# Mutations in a minibinder against a Campylobacter upsaliensis AMP-binding enzyme

The starting design was a 74-residue minibinder that laid a four-stranded sheet against an AMP-binding enzyme from Campylobacter upsaliensis. All structures were computed, and every effect on binding reflects a prediction model's assessment of the interface, not a measurement.

Target sequence, possibly one domain of the enzyme: ELGEIEAVLNSHEKIKNSACIFKDDKLIAFYESEEELDLKGFCKQKLPPYMIASSFVRVEKFTLNANGKIDRKILSERA

Starting binder sequence: NEDRKRIEEAAKEMLKVLEKMDPGDVANKVLKIDNGKIYVVVSVAVDEDGRKYLYLAFWSEDGRLLKVFVKRLN

Here is the predicted structure of the unmutated complex.
Amino acid sequence: ELGEIEAVLNSHEKIKNSACIFKDDKLIAFYESEEELDLKGFCKQKLPPYMIASSFVRVEKFTLNANGKIDRKILSERA
Amino acid sequence: NEDRKRIEEAAKEMLKVLEKMDPGDVANKVLKIDNGKIYVVVSVAVDEDGRKYLYLAFWSEDGRLLKVFVKRLN
Repeated sequence: ELGEIEAVLNSHEKIKNSACIFKDDKLIAFYESEEELDLKGFCKQKLPPYMIASSFVRVEKFTLNANGKIDRKILSERA
Repeated sequence: NEDRKRIEEAAKEMLKVLEKMDPGDVANKVLKIDNGKIYVVVSVAVDEDGRKYLYLAFWSEDGRLLKVFVKRLN
């Protein structure tokens, strides 16, 4: 599940939140952090090969939908 | 049911083609099947002993992992 990837990312002490999507023939991981991070190796140590995102995109703050959840539609547009 | 059968048949054909290709050319690809309702993540991994594995992971568009197929290349 994509939530499995997000849980691993969220375990990183510098990541506040994360969301993964499929777009443009890629698995893209967005992460909310105060700094750019090099996450591919971190994820490779904790996840199987088919759960390793091909792109990691930092956001300062996720936009939330009316339910208080990360608005994934907006992420698809930003990628 | 038909979706599982479709996935299994697609996986068999994809494995035949991909195992003959250079792993670097196919790794980290995401393909769409079933009119964009299913994503196939293609990856290659090497274990400590140098064994190479080709993975086909079928994901639903809502992010559920449906099935994983593995083929050793060497």

Binder Val30, Tyr39, Val41 and Trp59 packed against Phe22 on a target strand. In a target loop, Pro49 met binder Ser43, Ala45 and Tyr55, while Tyr50 met binder Val41, Tyr55, Ala57 and Val68. Each step mutated the binder and was compared with the incumbent, the best design so far.

## Step 1: S43M, A57I and L65M

S43M, A57I and L65M were predicted to impair binding severely, and the variant could not be placed reliably. Binder Ser43 and Ala57, on adjacent strands, had contacted target Pro49 and Tyr50, respectively; binder loop residue Leu65 had only grazed the target. Enlarging both small side chains may have crowded the target loop.

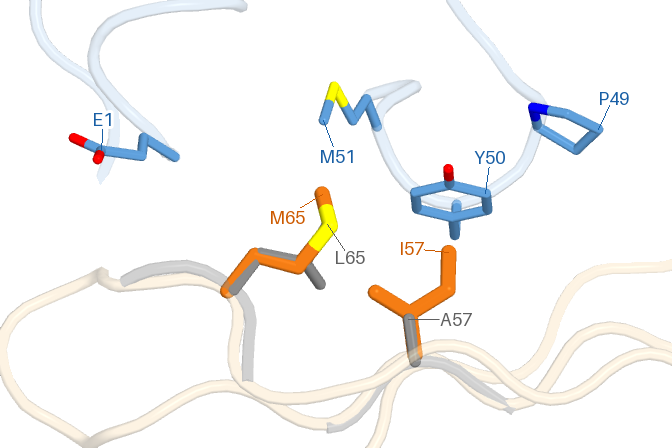
L65M and A57I overlaid on the earlier pose near target Glu1, Pro49, Tyr50 and Met51, with old side chains gray, new ones orange and target residues blue. Only one of the repeated predictions is pictured each time, with dashes for its possible hydrogen bonds; the text follows the consensus of the predictions, so the two can differ.

## Step 2: Y55I and A57P

Y55I with A57P was predicted to be harmful. Binder Tyr55 had covered target Pro49 and Tyr50 from the third strand, and no dependable pose remained. Isoleucine lacks a flat ring for such packing, while proline at binder position 57 removes a backbone hydrogen-bond donor and could have distorted the strand.

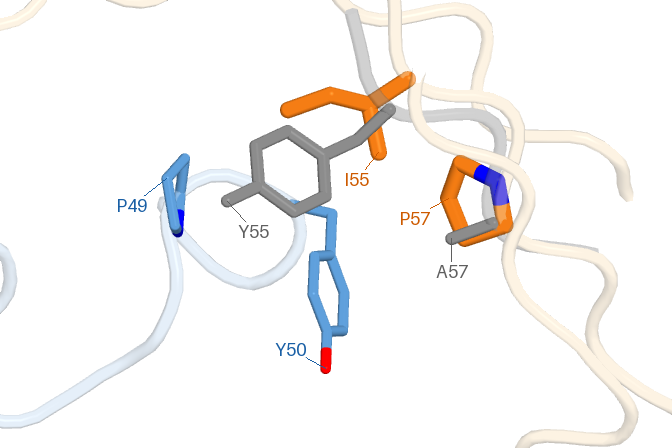
Y55I and A57P beside target Pro49 and Tyr50.

## Step 3: S43Y and W59F

Pairing S43Y with W59F was predicted to impair binding and left the pose uncertain. Binder Trp59 had spanned target Glu1, Leu2, Phe22 and Met51, a surface that phenylalanine may cover less fully. Tyrosine also added considerable bulk where binder Ser43 had met target Pro49.

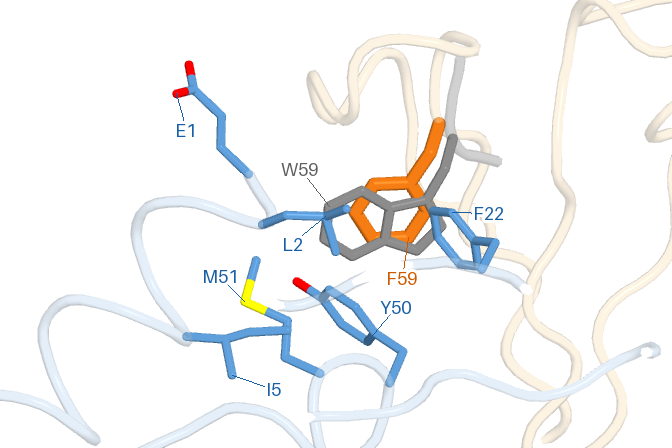
W59F with target Glu1, Leu2, Ile5, Phe22, Tyr50 and Met51.

## Step 4: Y39T and A57L

Y39T and A57L together were predicted to be very harmful, with no credible placement. Threonine removed the ring that binder Tyr39 had laid on target Phe22, and leucine may have overfilled the space between binder position 57 and target Tyr50.

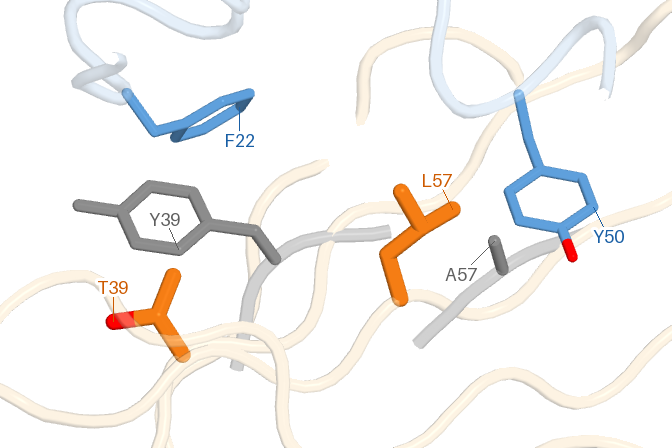
A57L and Y39T near target Phe22 and Tyr50.

## Step 5: N35G, V41M and G63V

N35G, V41M and G63V were predicted to improve binding, and the variant became the incumbent. Binder loop residue Gly63 had formed a backbone hydrogen bond with target Leu2; Val63 instead packed on target Cys20, Ile21 and Phe22. Binder Met41 kept target Tyr50 but exchanged Phe22 for Leu27, and binder Trp59 shifted from target Glu1 and Leu2 to Ile5. Binder position 35 made no lasting contact in either form. The new nonpolar packing plausibly helped, although no mutation was isolated.

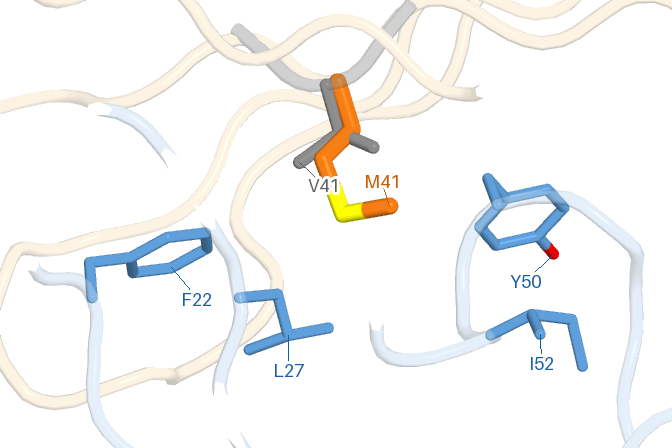
V41M among target Phe22, Leu27, Tyr50 and Ile52.

## Step 6: E61D, D62N and R64M

E61D, D62N and R64M were predicted to improve binding greatly and were carried forward. Binder Arg64 lost its salt bridge to target Glu1, and none of the three new loop residues held a steady contact. Elsewhere, binder Val26 gained packing on target Pro49, and binder Trp59 and Leu65 on target Tyr50. The benefit may have been indirect, with the altered loop letting the sheet settle more closely.

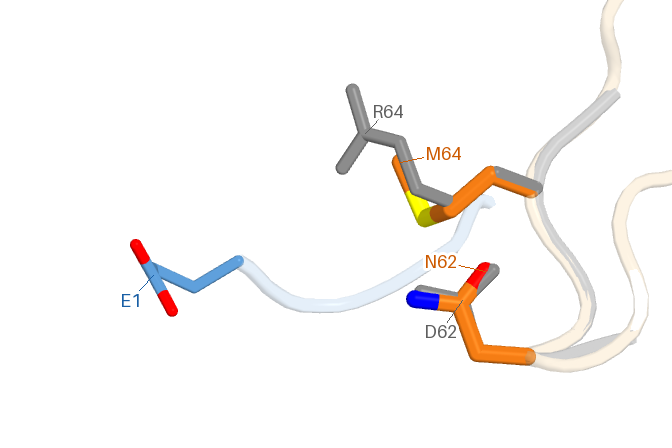
R64M and D62N with target Glu1.

## Step 7: V26L, V30A and K32I

A large loss of binding was predicted for V26L, V30A and K32I, all in the first strand. Binder Val26 had packed on target Lys44 and Pro49, and binder Val30 on target Phe22 and Asp25, which binder Lys32 had merely brushed. The pose became unreliable, perhaps because valine suited both the strand and the available space.

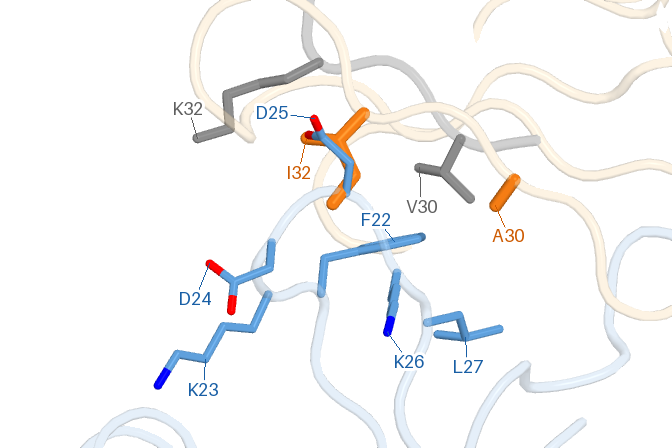
V30A and K32I overlaid on the earlier pose beside target Phe22 through Leu27.

## Step 8: N28E, K32R and L65S

The combination of N28E, K32R and L65S was predicted to be highly harmful and gave no trustworthy pose. Binder Asn28, in the first strand, had hydrogen-bonded to the backbone of target Ile52; glutamate is longer and cannot donate such a bond. Serine also removed the nonpolar surface that binder Leu65 had offered target Tyr50.

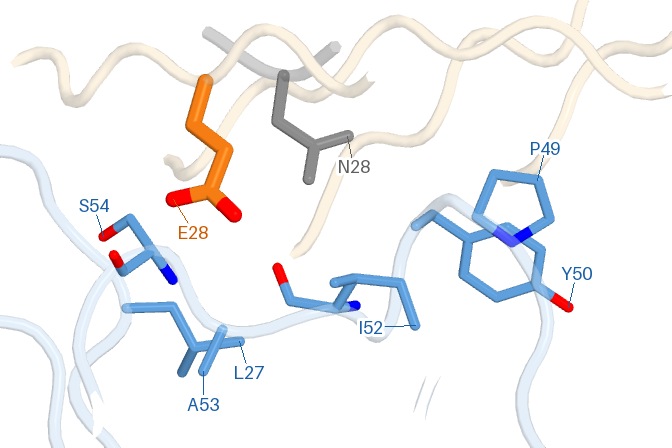
N28E overlaid on the earlier pose near target Leu27, Pro49, Tyr50, Ile52, Ala53 and Ser54.

## Step 9: N28A, Y39Q and A57M

N28A, Y39Q and A57M were predicted to impair binding sharply. The binder gave up the amide that had bonded to target Ile52 and the ring that had met target Phe22, while adding bulk against target Tyr50. Any of these could explain why its position became uncertain.

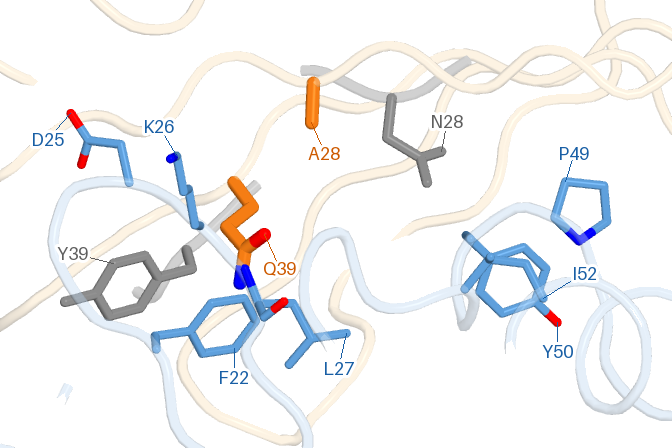
Y39Q and N28A overlaid on the earlier pose with target Phe22, Asp25, Lys26, Leu27, Pro49, Tyr50 and Ile52.

## Step 10: V30L, S43T and Y55W

V30L, S43T and Y55W, though conservative, were predicted to be very harmful. Binder Val30 had contacted target Phe22 and Asp25, and binder Ser43 and Tyr55 had shared target Pro49 and Tyr50. Each replacement was larger, and the lack of a reliable pose suggested little spare room.

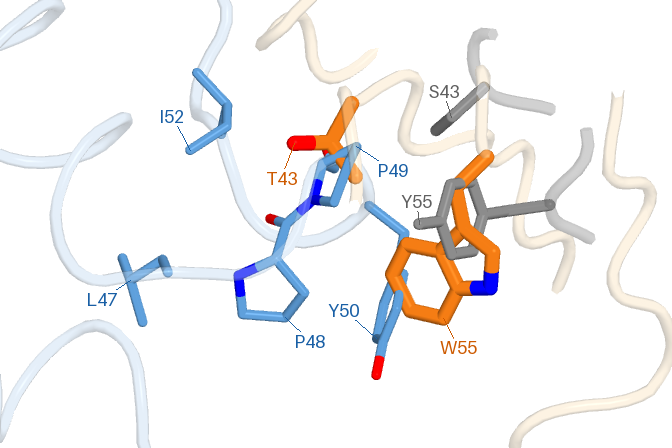
Y55W and S43T overlaid on the earlier pose near target Leu47, Pro48, Pro49, Tyr50 and Ile52.

## Step 11: N28K, V63T and V68I

With N28K, V63T and V68I, binding was predicted to suffer greatly, and no pose was well defined. Lysine may have been too long to reproduce binder Asn28's bond to target Ile52. Threonine introduced a hydroxyl where binder Val63 had met target Cys20, Ile21 and Phe22, and isoleucine enlarged binder Val68, in the fourth strand, against target Tyr50.

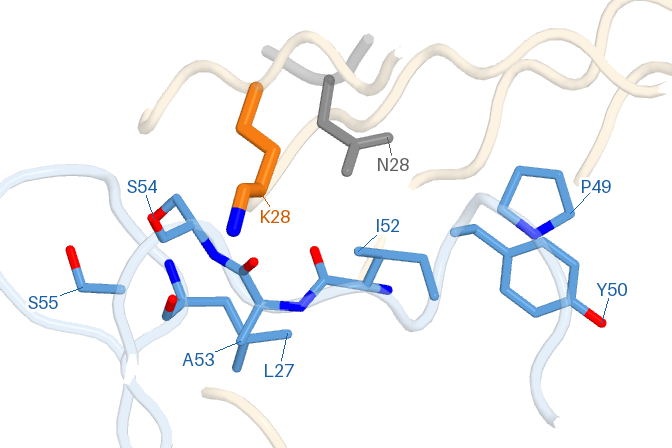
N28K overlaid on the earlier pose with target Leu27, Pro49, Tyr50, Ile52, Ala53, Ser54 and Ser55.

## Step 12: S43A, Y55W and L65K

S43A, Y55W and L65K were predicted to impair binding markedly, leaving the placement in doubt. All three binder positions had packed on target Tyr50. Alanine added no bulk, so the cause may have been the lost hydroxyl, the wider tryptophan ring or the new charge beside an aromatic surface.

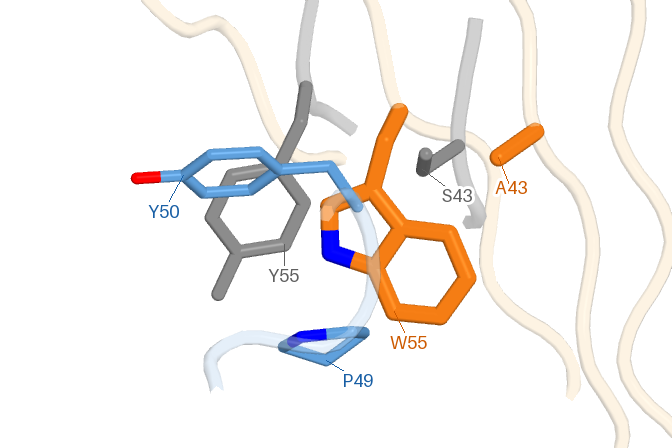
Y55W and S43A beside target Pro49 and Tyr50.

## Step 13: M41V and D61E

M41V and D61E, both returns to starting residues, were predicted to be helpful and gave a new incumbent. Binder Val41 released target Leu27 and again bridged Phe22 and Tyr50. Binder Glu61 grazed target Phe22, and binder Val30 regained target Lys26. Valine may have fitted better between the rings, suggesting that V41M had not driven the earlier gain.

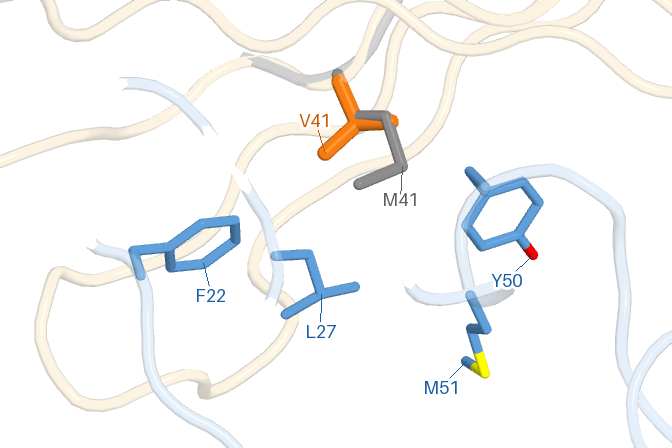
M41V among target Phe22, Leu27, Tyr50 and Met51.

## Step 14: N28Y, Y39K and V68Y

N28Y, Y39K and V68Y were predicted to be strongly harmful, and the binder could not be positioned with confidence. Binder Asn28 had been hydrogen-bonded to the backbone of target Pro49 and Ile52, a geometry tyrosine was unlikely to match. The variant also lost the ring facing target Phe22 and may have crowded target Tyr50.

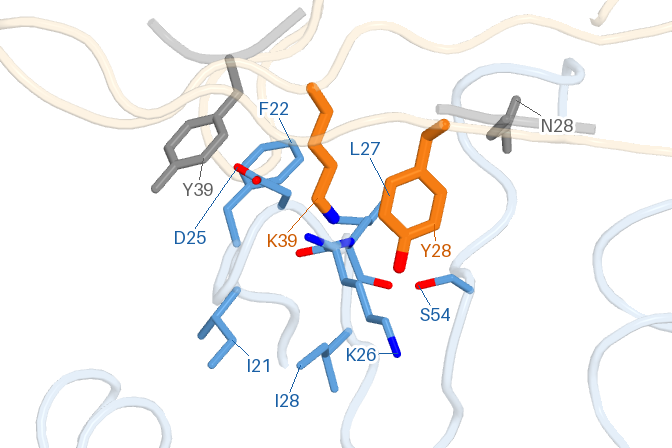
N28Y and Y39K overlaid on the earlier pose near target Ile21, Phe22, Asp25, Lys26, Leu27, Ile28 and Ser54.

## Step 15: K32R, V63I and V68D

K32R, V63I and V68D were predicted to impair binding substantially. None of the new residues contacted the target steadily, so their predecessors' packing on target Cys20, Ile21, Phe22 and Tyr50 was gone. Binder Trp59 left target Ile5 and Tyr50 for Glu1, and new backbone bonds to target Lys44 and Asp25 did not compensate. Aspartate, costly to bury against a ring, may have displaced the sheet.

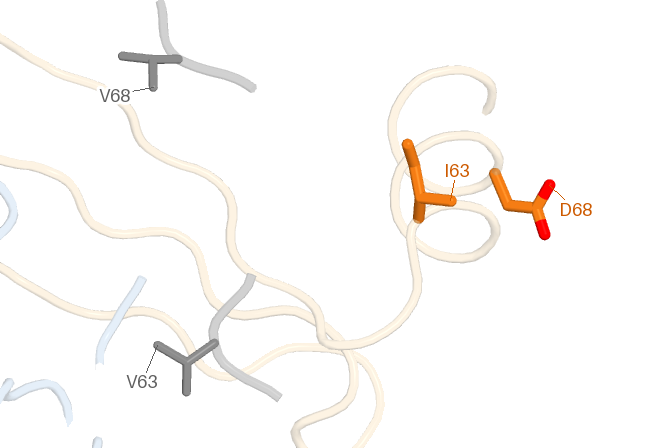
V63I and V68D, with the old binder overlaid on the new pose and no target residue close enough to draw.

## Step 16: Y39F and E61R

Y39F plus E61R was predicted to be harmful. Binder Phe39 still packed on target Phe22, binder Arg61 grazed it as glutamate had, and binder Gly24 gained a backbone hydrogen bond to target Lys44. These contacts did not explain the decline; the lost hydroxyl or reversed charge may have mattered.

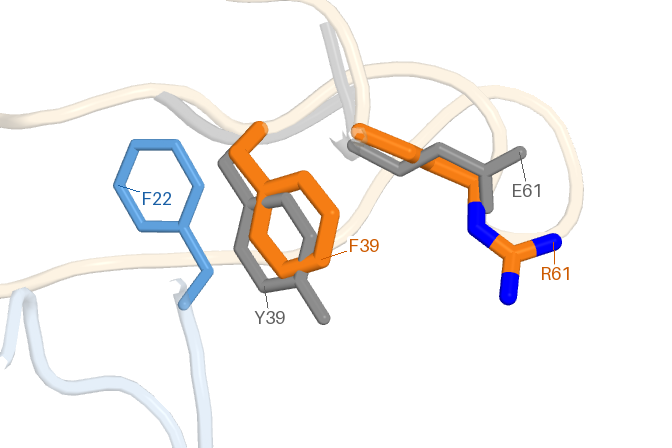
Y39F and E61R beside target Phe22.

## Step 17: K32R, S43I and Y55W

For K32R, S43I and Y55W, a steep fall in binding was predicted. Binder Ile43 and Trp55 retained target Pro49 and Tyr50, and binder Arg32 packed on target Asp25. However, binder Val41 and Trp59 lost target Tyr50, and binder Asn28 traded its bond to target Pro49 for one to Ser54. The bulkier residues may have held the target loop away from the rest of the sheet.

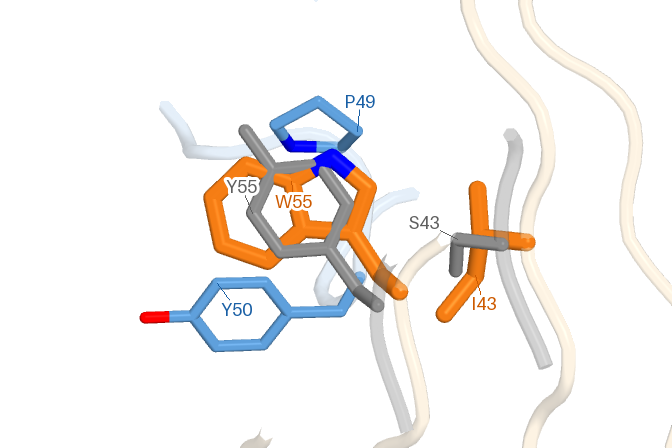
Y55W and S43I against target Pro49 and Tyr50.

## Step 18: W59F and S60F

W59F and S60F were predicted to be severely harmful. Binder Trp59 had reached target Ile5, Phe22, Tyr50 and Met51, whereas Phe59 met only Glu1 and Phe22. Binder Phe60 found no steady partner, and binder Val63 lost its packing. Despite new contacts along the binder's first strand, this end of the interface appeared to loosen, possibly for want of the larger ring.

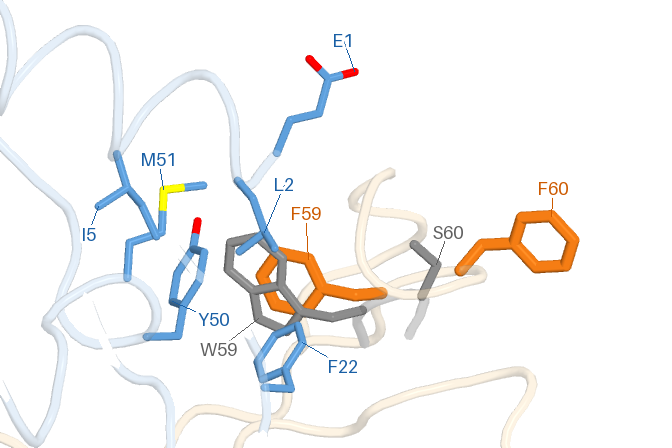
W59F and S60F with target Glu1, Leu2, Ile5, Phe22, Tyr50 and Met51.

## Step 19: R4E and Y53F

R4E and Y53F were predicted to impair binding. Neither binder position, in the helix and third strand respectively, contacted the target steadily before or after, so the contacts offered no explanation.

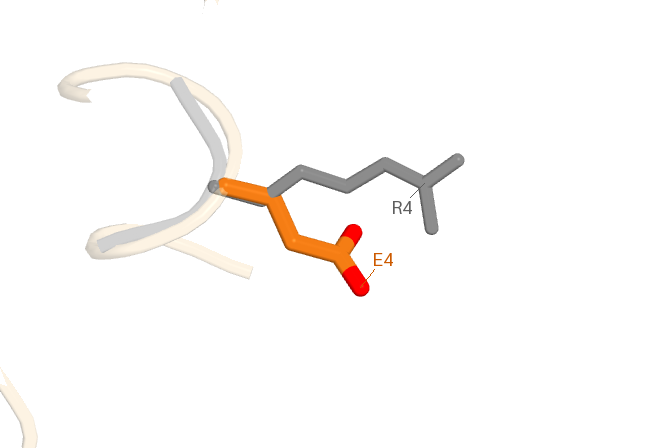
R4E, with no target residue close enough to draw.

## What the predictions favored

The best design came from step 13. It differed from the start by N35G, D62N, G63V and R64M, had a confidently modelled interface and was predicted to bind far better.

Final binder sequence: NEDRKRIEEAAKEMLKVLEKMDPGDVANKVLKIDGGKIYVVVSVAVDEDGRKYLYLAFWSENVMLLKVFVKRLN

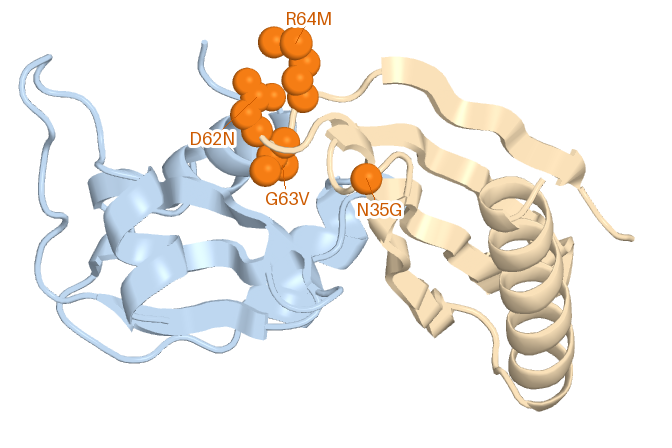
The final complex, with the target pale blue, the binder pale orange and side chains that differ from the start as orange spheres.

The predictions favored a closely fitted, largely nonpolar sheet centered on target Phe22, Pro49 and Tyr50, although grouped mutations left individual contributions uncertain. On the binder, small Ser43, Ala45 and Ala57 accommodated the target loop, with Tyr55, Leu65 and Val68 packing against it. Aromatic Tyr39 met target Phe22, and broad Trp59 and compact Val41 linked that ring to target Tyr50. Binder valines at 26, 30 and 63 extended the packing, and binder Asn28 supplied a short amide for bonding to the target backbone.

The predictions disfavored variants that added bulk at binder positions 43, 55 or 57, shrank Trp59, replaced Asn28 or Tyr39, or put polar or charged side chains at 63, 65 or 68. Packing shared around target Tyr50 appeared to matter more than the salt bridge to target Glu1.